# Design review: a helical minibinder against a Weissella helix-turn-helix domain protein

The binder covered a mostly helical surface on a helix-turn-helix domain protein from Weissella. That surface held several arginines and a lysine, a short glycine-tyrosine-threonine loop, and an exposed tyrosine. Two binder helices lay against it.

Target sequence: MYKRHLDLLAEDMKRFRRLHGYTLEDVGKITGLAKNSVYSIERNARTVLSVETIEVISKLFGMEPSVFYDKYVALYKVTDEEGTKKDQ

Starting binder sequence: MILEKQIVYRIKEIKEYTEILIDFVEQLMASSSKKERKSLREKIREIIEDIITNSIELKEAIEIWLAAQ

Folding the sequences together gives this model.
């Protein structure tokens, strides 16, 4: 089975907003994304992110787009071996 | 205080979630696409859970804050 780590992106986006005191609207103003789109990302309601979305969110996080892609977007095979220890 | 700012921030989050819920409900009422309606129902179910969770957290924070007043 293959999955994207978009659940991690959802968690990290909400944490980022709360750390900075940003509303969904504030993030939307910074990234150019609609408020509902930001919410959808935080809820893992998307299965695909556009290149533009990857660019604006990676820039928001201060992260290279390639690092962002590898962390959140790249497909990975779900195995029994190790979600637990690496989720810290 | 920092606690007071967290309380206000959580209230703002709940406000935004309720505004988005209204938008999803209005979209569902206007939609005739089976695929779109299924997606909107899922989004509505999820955002209700967000509202509930954040309201519980808000209540806990408010109780701590009020006890200190």
């Amino acid at each position: 089975m293959y999955k994207r780590h978009l659940d991690l992106l959802a968690e990290d986006m909400k944490r980022f907003r709360r750390l900075h005191g940003y509303t969904l609207e504030d993030v939307g103003k910074i990234t150019g994304l609609a408020k509902n789109s930001v919410y959808s990302i935080e809820r893992n309601a998307r299965t695909v992110l556009s290149v533009e979305t990857i660019e604006v969110i990676s820039k928001l996080f201060g992260m290279e787009p390639s690092v962002f892609y590898d962390k959140y977007v790249a497909l990975y095979k779900v195995t029994d071996e190790e979600g637990t220890k690496k989720d810290q | 205080m920092i606690l007071e700012k967290q309380i206000v921030y959580r209230i703002k989050e709940i406000k935004e979630y309720t505004e988005i819920l209204i938008d999803f409900v209005e979209q569902l009422m206007a939609s005739s696409s089976k695929k779109e309606r299924k997606s909107l129902r899922e989004k509505i179910r999820e955002i209700i859970e967000d509202i509930i969770t954040n309201s519980i957290e808000l209540k806990e924070a408010i109780e701590i804050w009020l006890a200190a007043q």

Binding was never measured, and every structure and outcome here was computed. Each design was compared with the parent sequence, meaning the best variant up to that point.

## 1. R10F

R10F was predicted to make the binder more potent than the starting sequence. On helix 1, R10 had sat near the like charge of target R18, whereas F10 packed against that arginine. Trading repulsion for packing probably explained the gain, and R10F was carried forward.

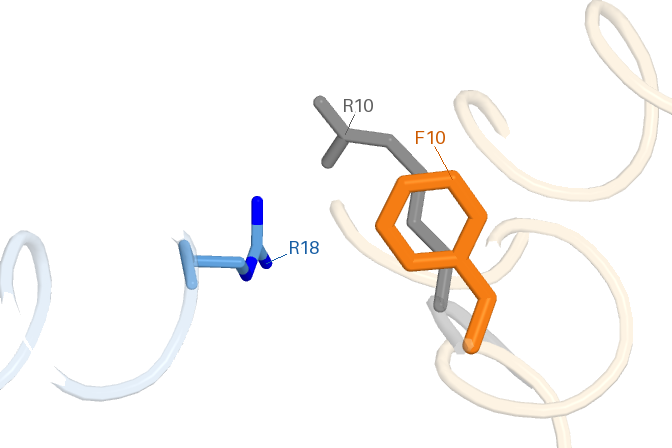
R10F beside target R18, with the old side chain gray, the new one orange and the target blue. Throughout, dashed lines are the polar contacts of just the one model drawn; the discussion ignores those that don't recur across predictions.

## 2. E19Y and I47L

For E19Y with I47L, the predicted effect was a large decrease in binding. E19 on helix 1 had formed a salt bridge with target K35, and I47 on helix 2 had rested on target Y39. The variant could not be placed reliably, and neither change could be blamed alone.

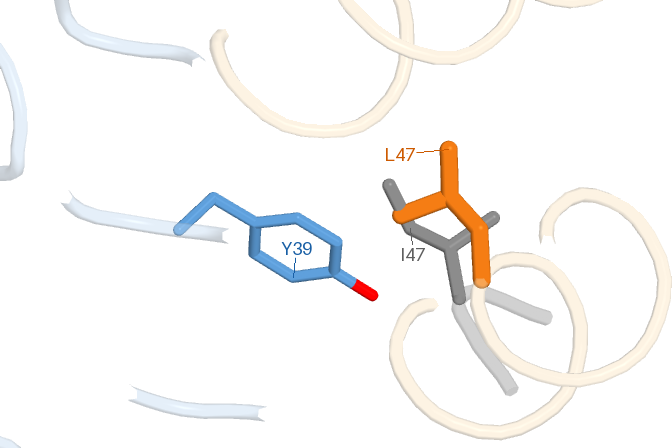
I47L beside target Y39.

## 3. N54Y

When N54Y was assessed, the modelled binder underperformed the parent sequence. N54 on helix 2 had hydrogen-bonded to target R18, which the tyrosine only grazed. Binder E13 also lost its salt bridge to R18, and binder E46 left target R43, suggesting that the bulky ring disturbed the wider fit.

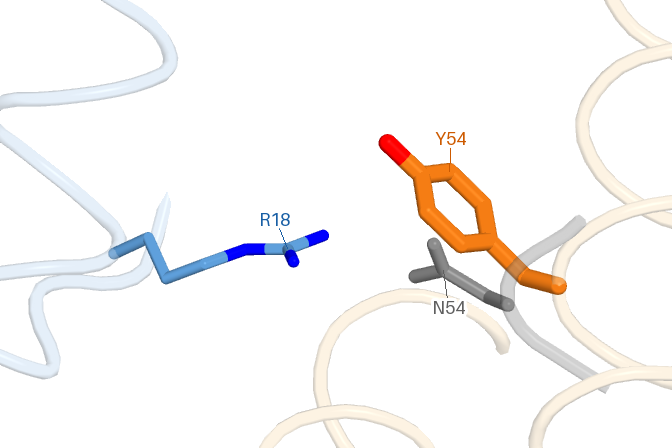
N54Y beside target R18.

## 4. E49W and E57L

Here E49W and E57L were examined, and predicted binding was greatly diminished. On helix 2, E49 had only brushed target R43, while E57 had formed a salt bridge with target R18. No dependable complex emerged, possibly in part because that charge pair was removed.

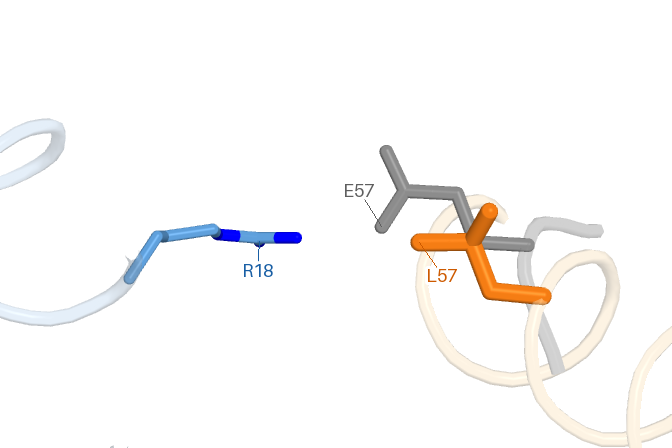
E57L beside target R18.

## 5. E46I

E46I was expected to leave the binder about as potent as the parent sequence. The helix 2 isoleucine still packed against target R43 but lacked the backbone hydrogen bond that E46 had made to it. The acid seemed dispensable, though the change was not kept.

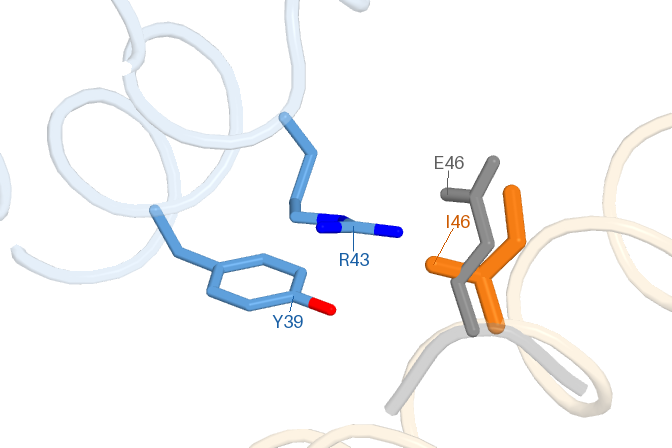
E46I with target Y39 and R43.

## 6. F10V and E16R

The computed effect of F10V with E16R was a steep fall in binding. Binder F10 had leaned on target R18. E16, also on helix 1, had hydrogen-bonded to target T23 and the backbone of L24 and E25. Arginine's side chain cannot accept such bonds, which may explain why no credible binding mode appeared, although valine could have contributed.

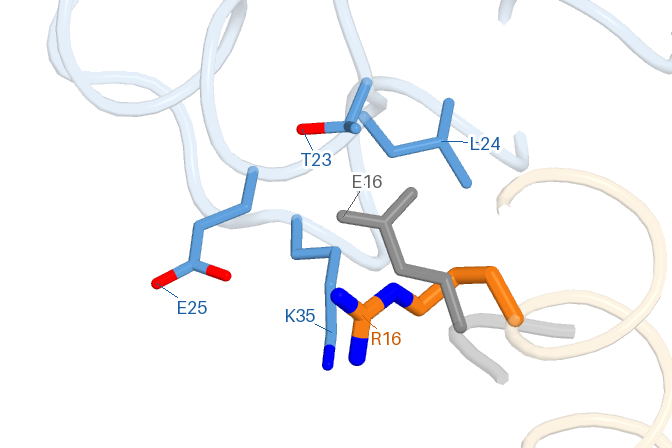
E16R with target T23, L24, E25 and K35.

## 7. E57F

Assessed alone, E57F fell far short of the parent sequence in the prediction. It removed the salt bridge to target R18, and the binder's placement became uncertain. Both designs lacking E57 fared badly, suggesting that this arginine needed an acidic partner on helix 2.

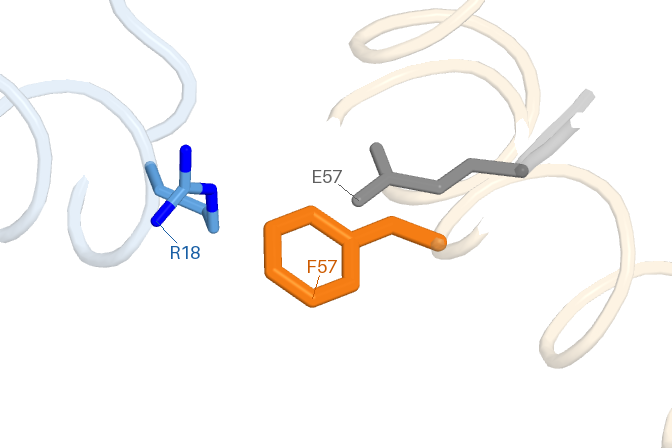
E57F beside target R18.

## 8. E16V

This design examined E16V, which diminished modelled binding. Valine still packed against target L24 and K35 but gave up the hydrogen bonds to T23 and the L24 and E25 backbone. Binder E13 gained a bond to that L24 backbone while losing its bridge to target R18. The bonds made by E16 apparently outweighed its repulsion from target E25.

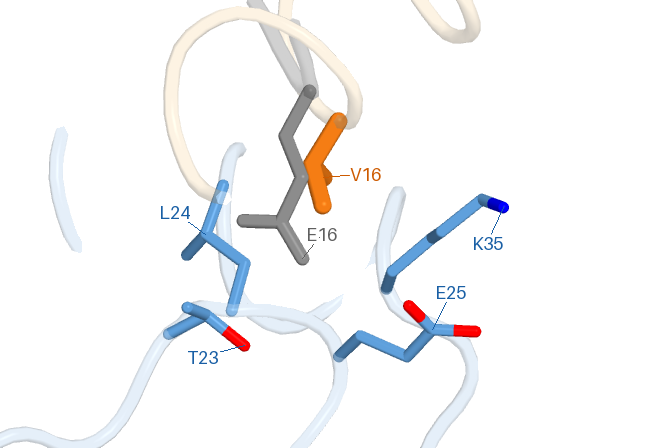
E16V with target T23, L24, E25 and K35.

## 9. Y9E

Y9E was predicted to render the binder less potent than the parent sequence. On helix 1, Y9 had covered target R18 and the G21 to T23 loop, hydrogen-bonding to R17 and the Y22 backbone. Glutamate held no lasting contact, and binder N54 and E57 lost their bonds to target R18. Packing seemed more useful here than negative charge.

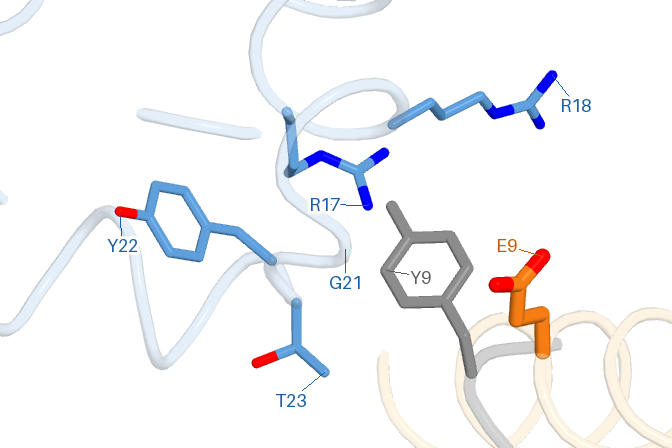
Y9E with target R17, R18, G21, Y22 and T23.

## 10. I20F and E49Y

For I20F with E49Y, the computed result was a decrease in binding. On helix 1, F20 added target L24 and K35 to the isoleucine's contacts with N36 and Y39, while binder Y49 found no stable partner. Binder Y9 lost part of its hold on the loop, and E13 its bridge to target R18. The larger residue at position 20 may have displaced the helix, but the changes were not separated.

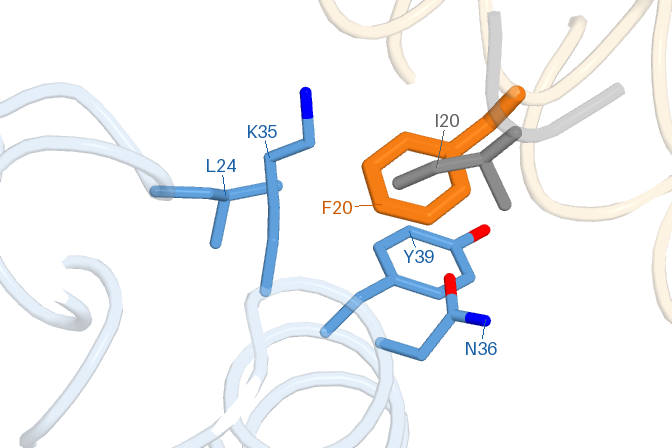
I20F with target L24, K35, N36 and Y39.

## 11. N54T

On assessment, N54T far outperformed the parent sequence in predicted binding. Threonine gave up the asparagine's hydrogen bond and scarcely reached target R18, while binder Y9 and E16 each lost an interaction with target T23. These contacts did not explain the gain, although the contrast with tyrosine suggested that a small residue fitted better. N54T joined R10F in the parent sequence.

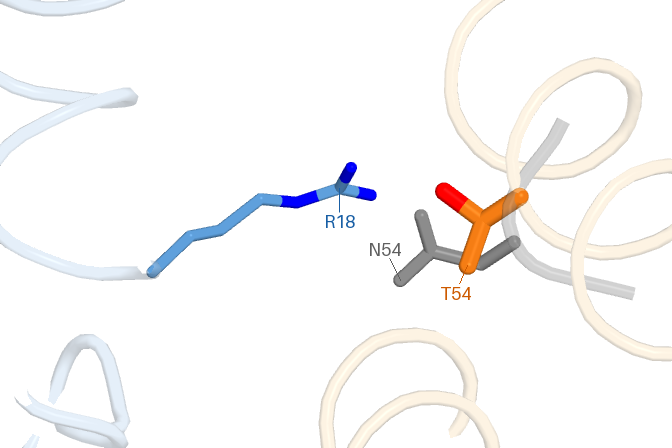
N54T beside target R18.

## 12. I47Y

Here I47Y was examined, and expected binding was sharply reduced. I47 had packed against target Y39, whereas the variant gave no trustworthy complex. The space beside that target ring was perhaps too tight for another.

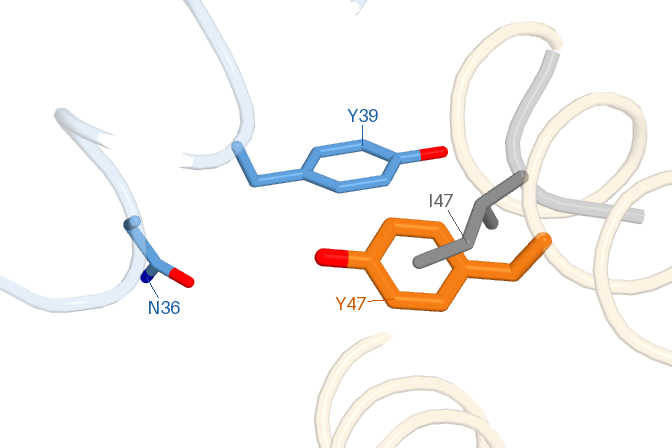
I47Y with target N36 and Y39.

## 13. E13R and I47E

E13R with I47E was predicted to make the binder far less potent than the parent sequence. E13 on helix 1 had bridged target R17 and R18, and binder I47 had given target Y39 a nonpolar partner. No reliable arrangement remained. Either repulsion from the arginines or a charge against the ring could have been responsible.

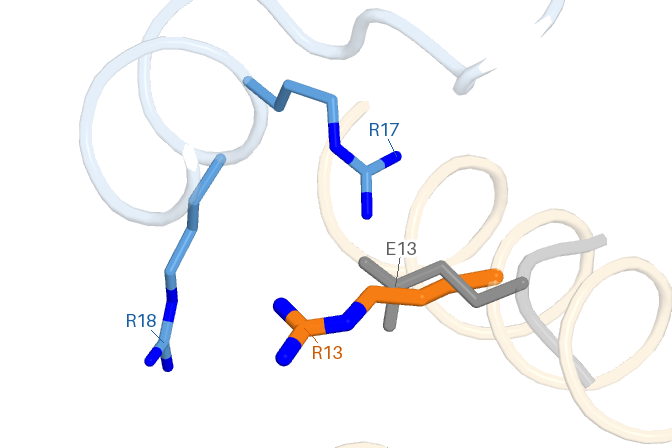
E13R with target R17 and R18.

## 14. K12L

The modelled effect of K12L was a large drop in binding. On helix 1, leucine packed against target T23, which lysine had only skimmed. Binder F10 and E16 gained contacts too, but Y9 lost target R17 and R18 and bonded to the G21 backbone. That rearrangement may have cost more than the new packing supplied.

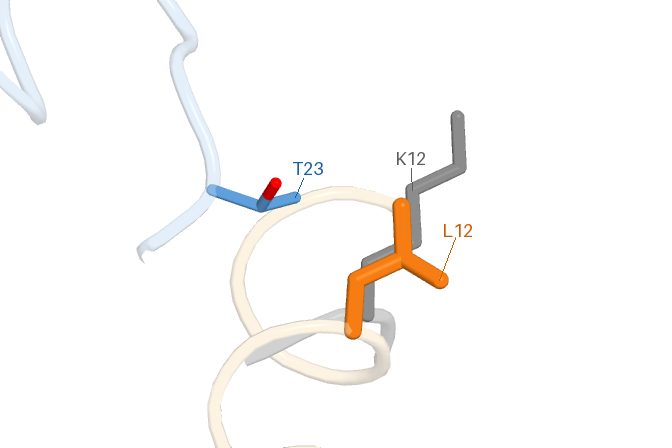
K12L beside target T23.

## 15. Y17W

With Y17W assessed, the binder's computed performance lay far below that of the parent sequence. Y17 on helix 1 had hydrogen-bonded to target R17 and packed against L24 and Y39. Tryptophan retained only Y39, suggesting that tyrosine's shape and hydroxyl suited the site better.

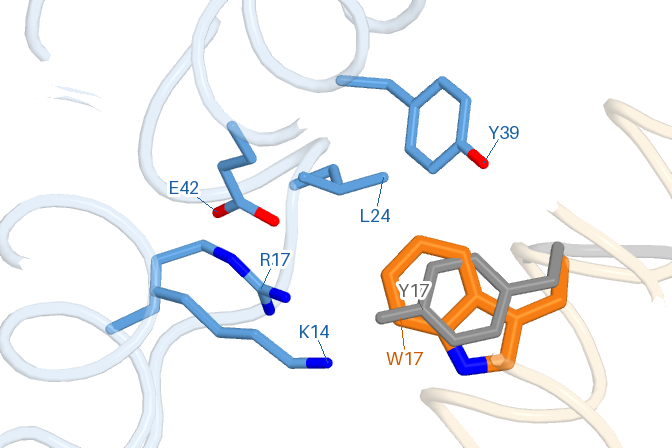
Y17W with target K14, R17, L24, Y39 and E42.

## 16. I20Y

I20Y was examined next, and it weakened predicted binding. Tyrosine kept the packing against target K35 and Y39 and hydrogen-bonded to N36, and binder D50 gained a bridge to target K14. However, binder Y9, E13 and Y17 lost interactions with target Y22, R18 and L24, respectively. As with phenylalanine, a ring here seemed to unsettle helix 1.

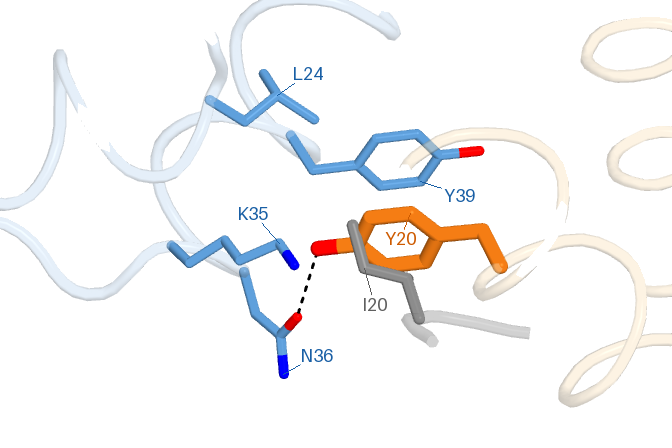
I20Y with target L24, K35, N36 and Y39.

## 17. Y9L and I47V

Y9L with I47V was expected to render the binder more potent than the parent sequence. L9 lost the tyrosine's hydrogen bonds but packed against target R18, G21 and T23, while V47 stayed on target Y39. Binder F10, E13 and E16 gained interactions with target R18, R17 and T23, respectively, although binder Y17 and I20 each lost one. Smaller side chains may have let the helices settle more favorably, but neither change was tested alone. Both were carried forward.

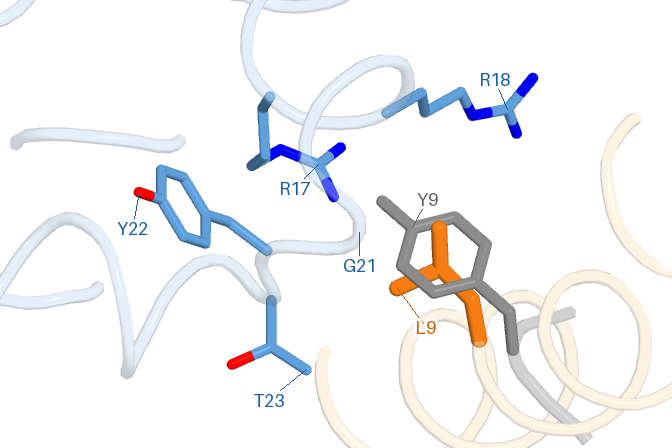
Y9L with target R17, R18, G21, Y22 and T23.

## 18. Y17D and I20Q

For Y17D with I20Q, the prediction was a large decrease in binding. Both original helix 1 residues had rested against target Y39, and their polar replacements yielded no convincing complex. Losing nonpolar cover for that ring was a plausible cause, with each change's share unknown.

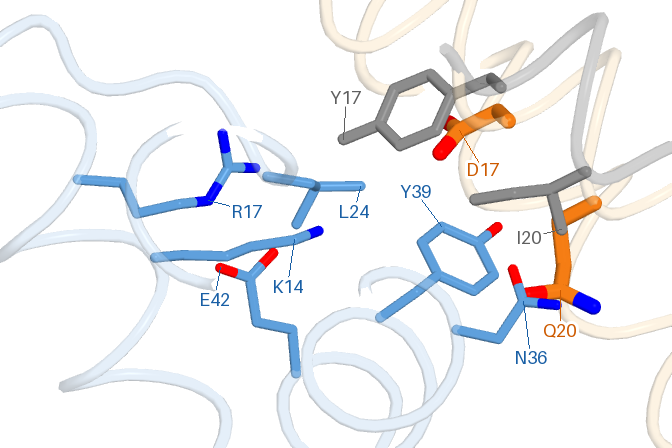
Y17D and I20Q with target K14, R17, L24, N36, Y39 and E42.

## 19. L9F and F10R

Assessed together, L9F and F10R underperformed the parent sequence in modelled binding. F9 added target Y22 to the leucine's contacts, while R10 replaced packing against target R18 with a nearby like charge. The first design pointed to arginine as the likelier cause, though F9 could have contributed.

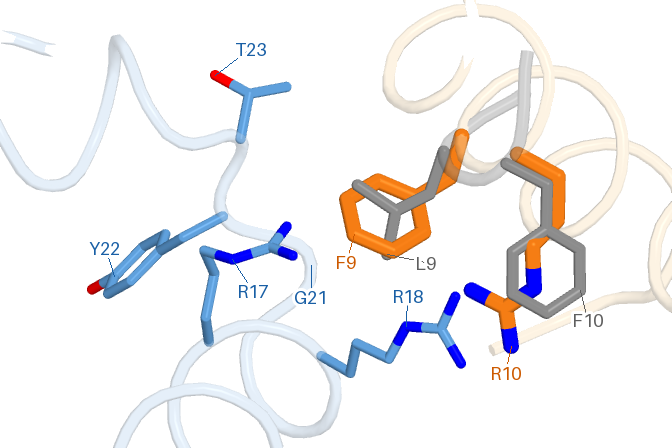
L9F and F10R with target R17, R18, G21, Y22 and T23.

## What the predictions favored

The best variant was design 17, which carried Y9L, R10F, I47V and N54T. It ranked far above the start in predicted binding, and its interface was modelled with confidence.

Final binder sequence: MILEKQIVLFIKEIKEYTEILIDFVEQLMASSSKKERKSLREKIREVIEDIITTSIELKEAIEIWLAAQ

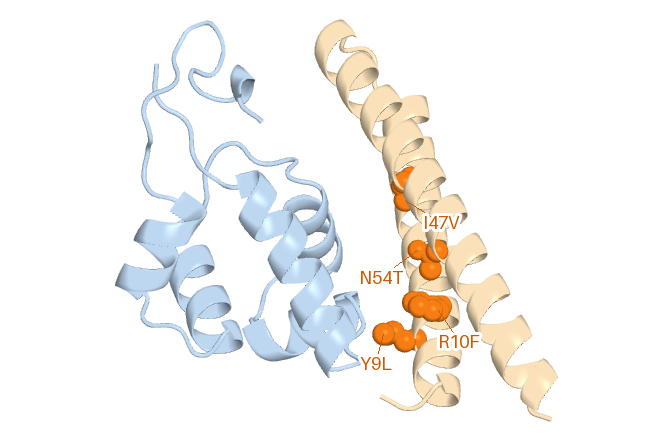
The final complex, with the target pale blue, the binder pale orange and side chains that differ from the start as orange spheres.

The predictions favored acids facing the target's basic residues, with binder E13 at target R17 and R18, and binder E57 at R18. They also favored binder E16 as a hydrogen-bond acceptor for target T23 and the adjoining backbone. Binder E19, D23 and D50 met target K35, N36 and R43, respectively, but none was changed alone.

For packing, they favored binder L9 and F10 around target R18, and binder Y17, I20 and a compact aliphatic residue at position 47 around target Y39. Threonine was preferred at binder position 54, and position 46 tolerated isoleucine.

The binder changes to avoid, on these predictions, were removal of E16 or E57, aromatic rings at positions 20, 47 or 54, glutamate at 9, leucine at 12 and tryptophan at 17. Charge reversal at 13 and the polar pair D17 and Q20 also fared badly, though only tested in combinations.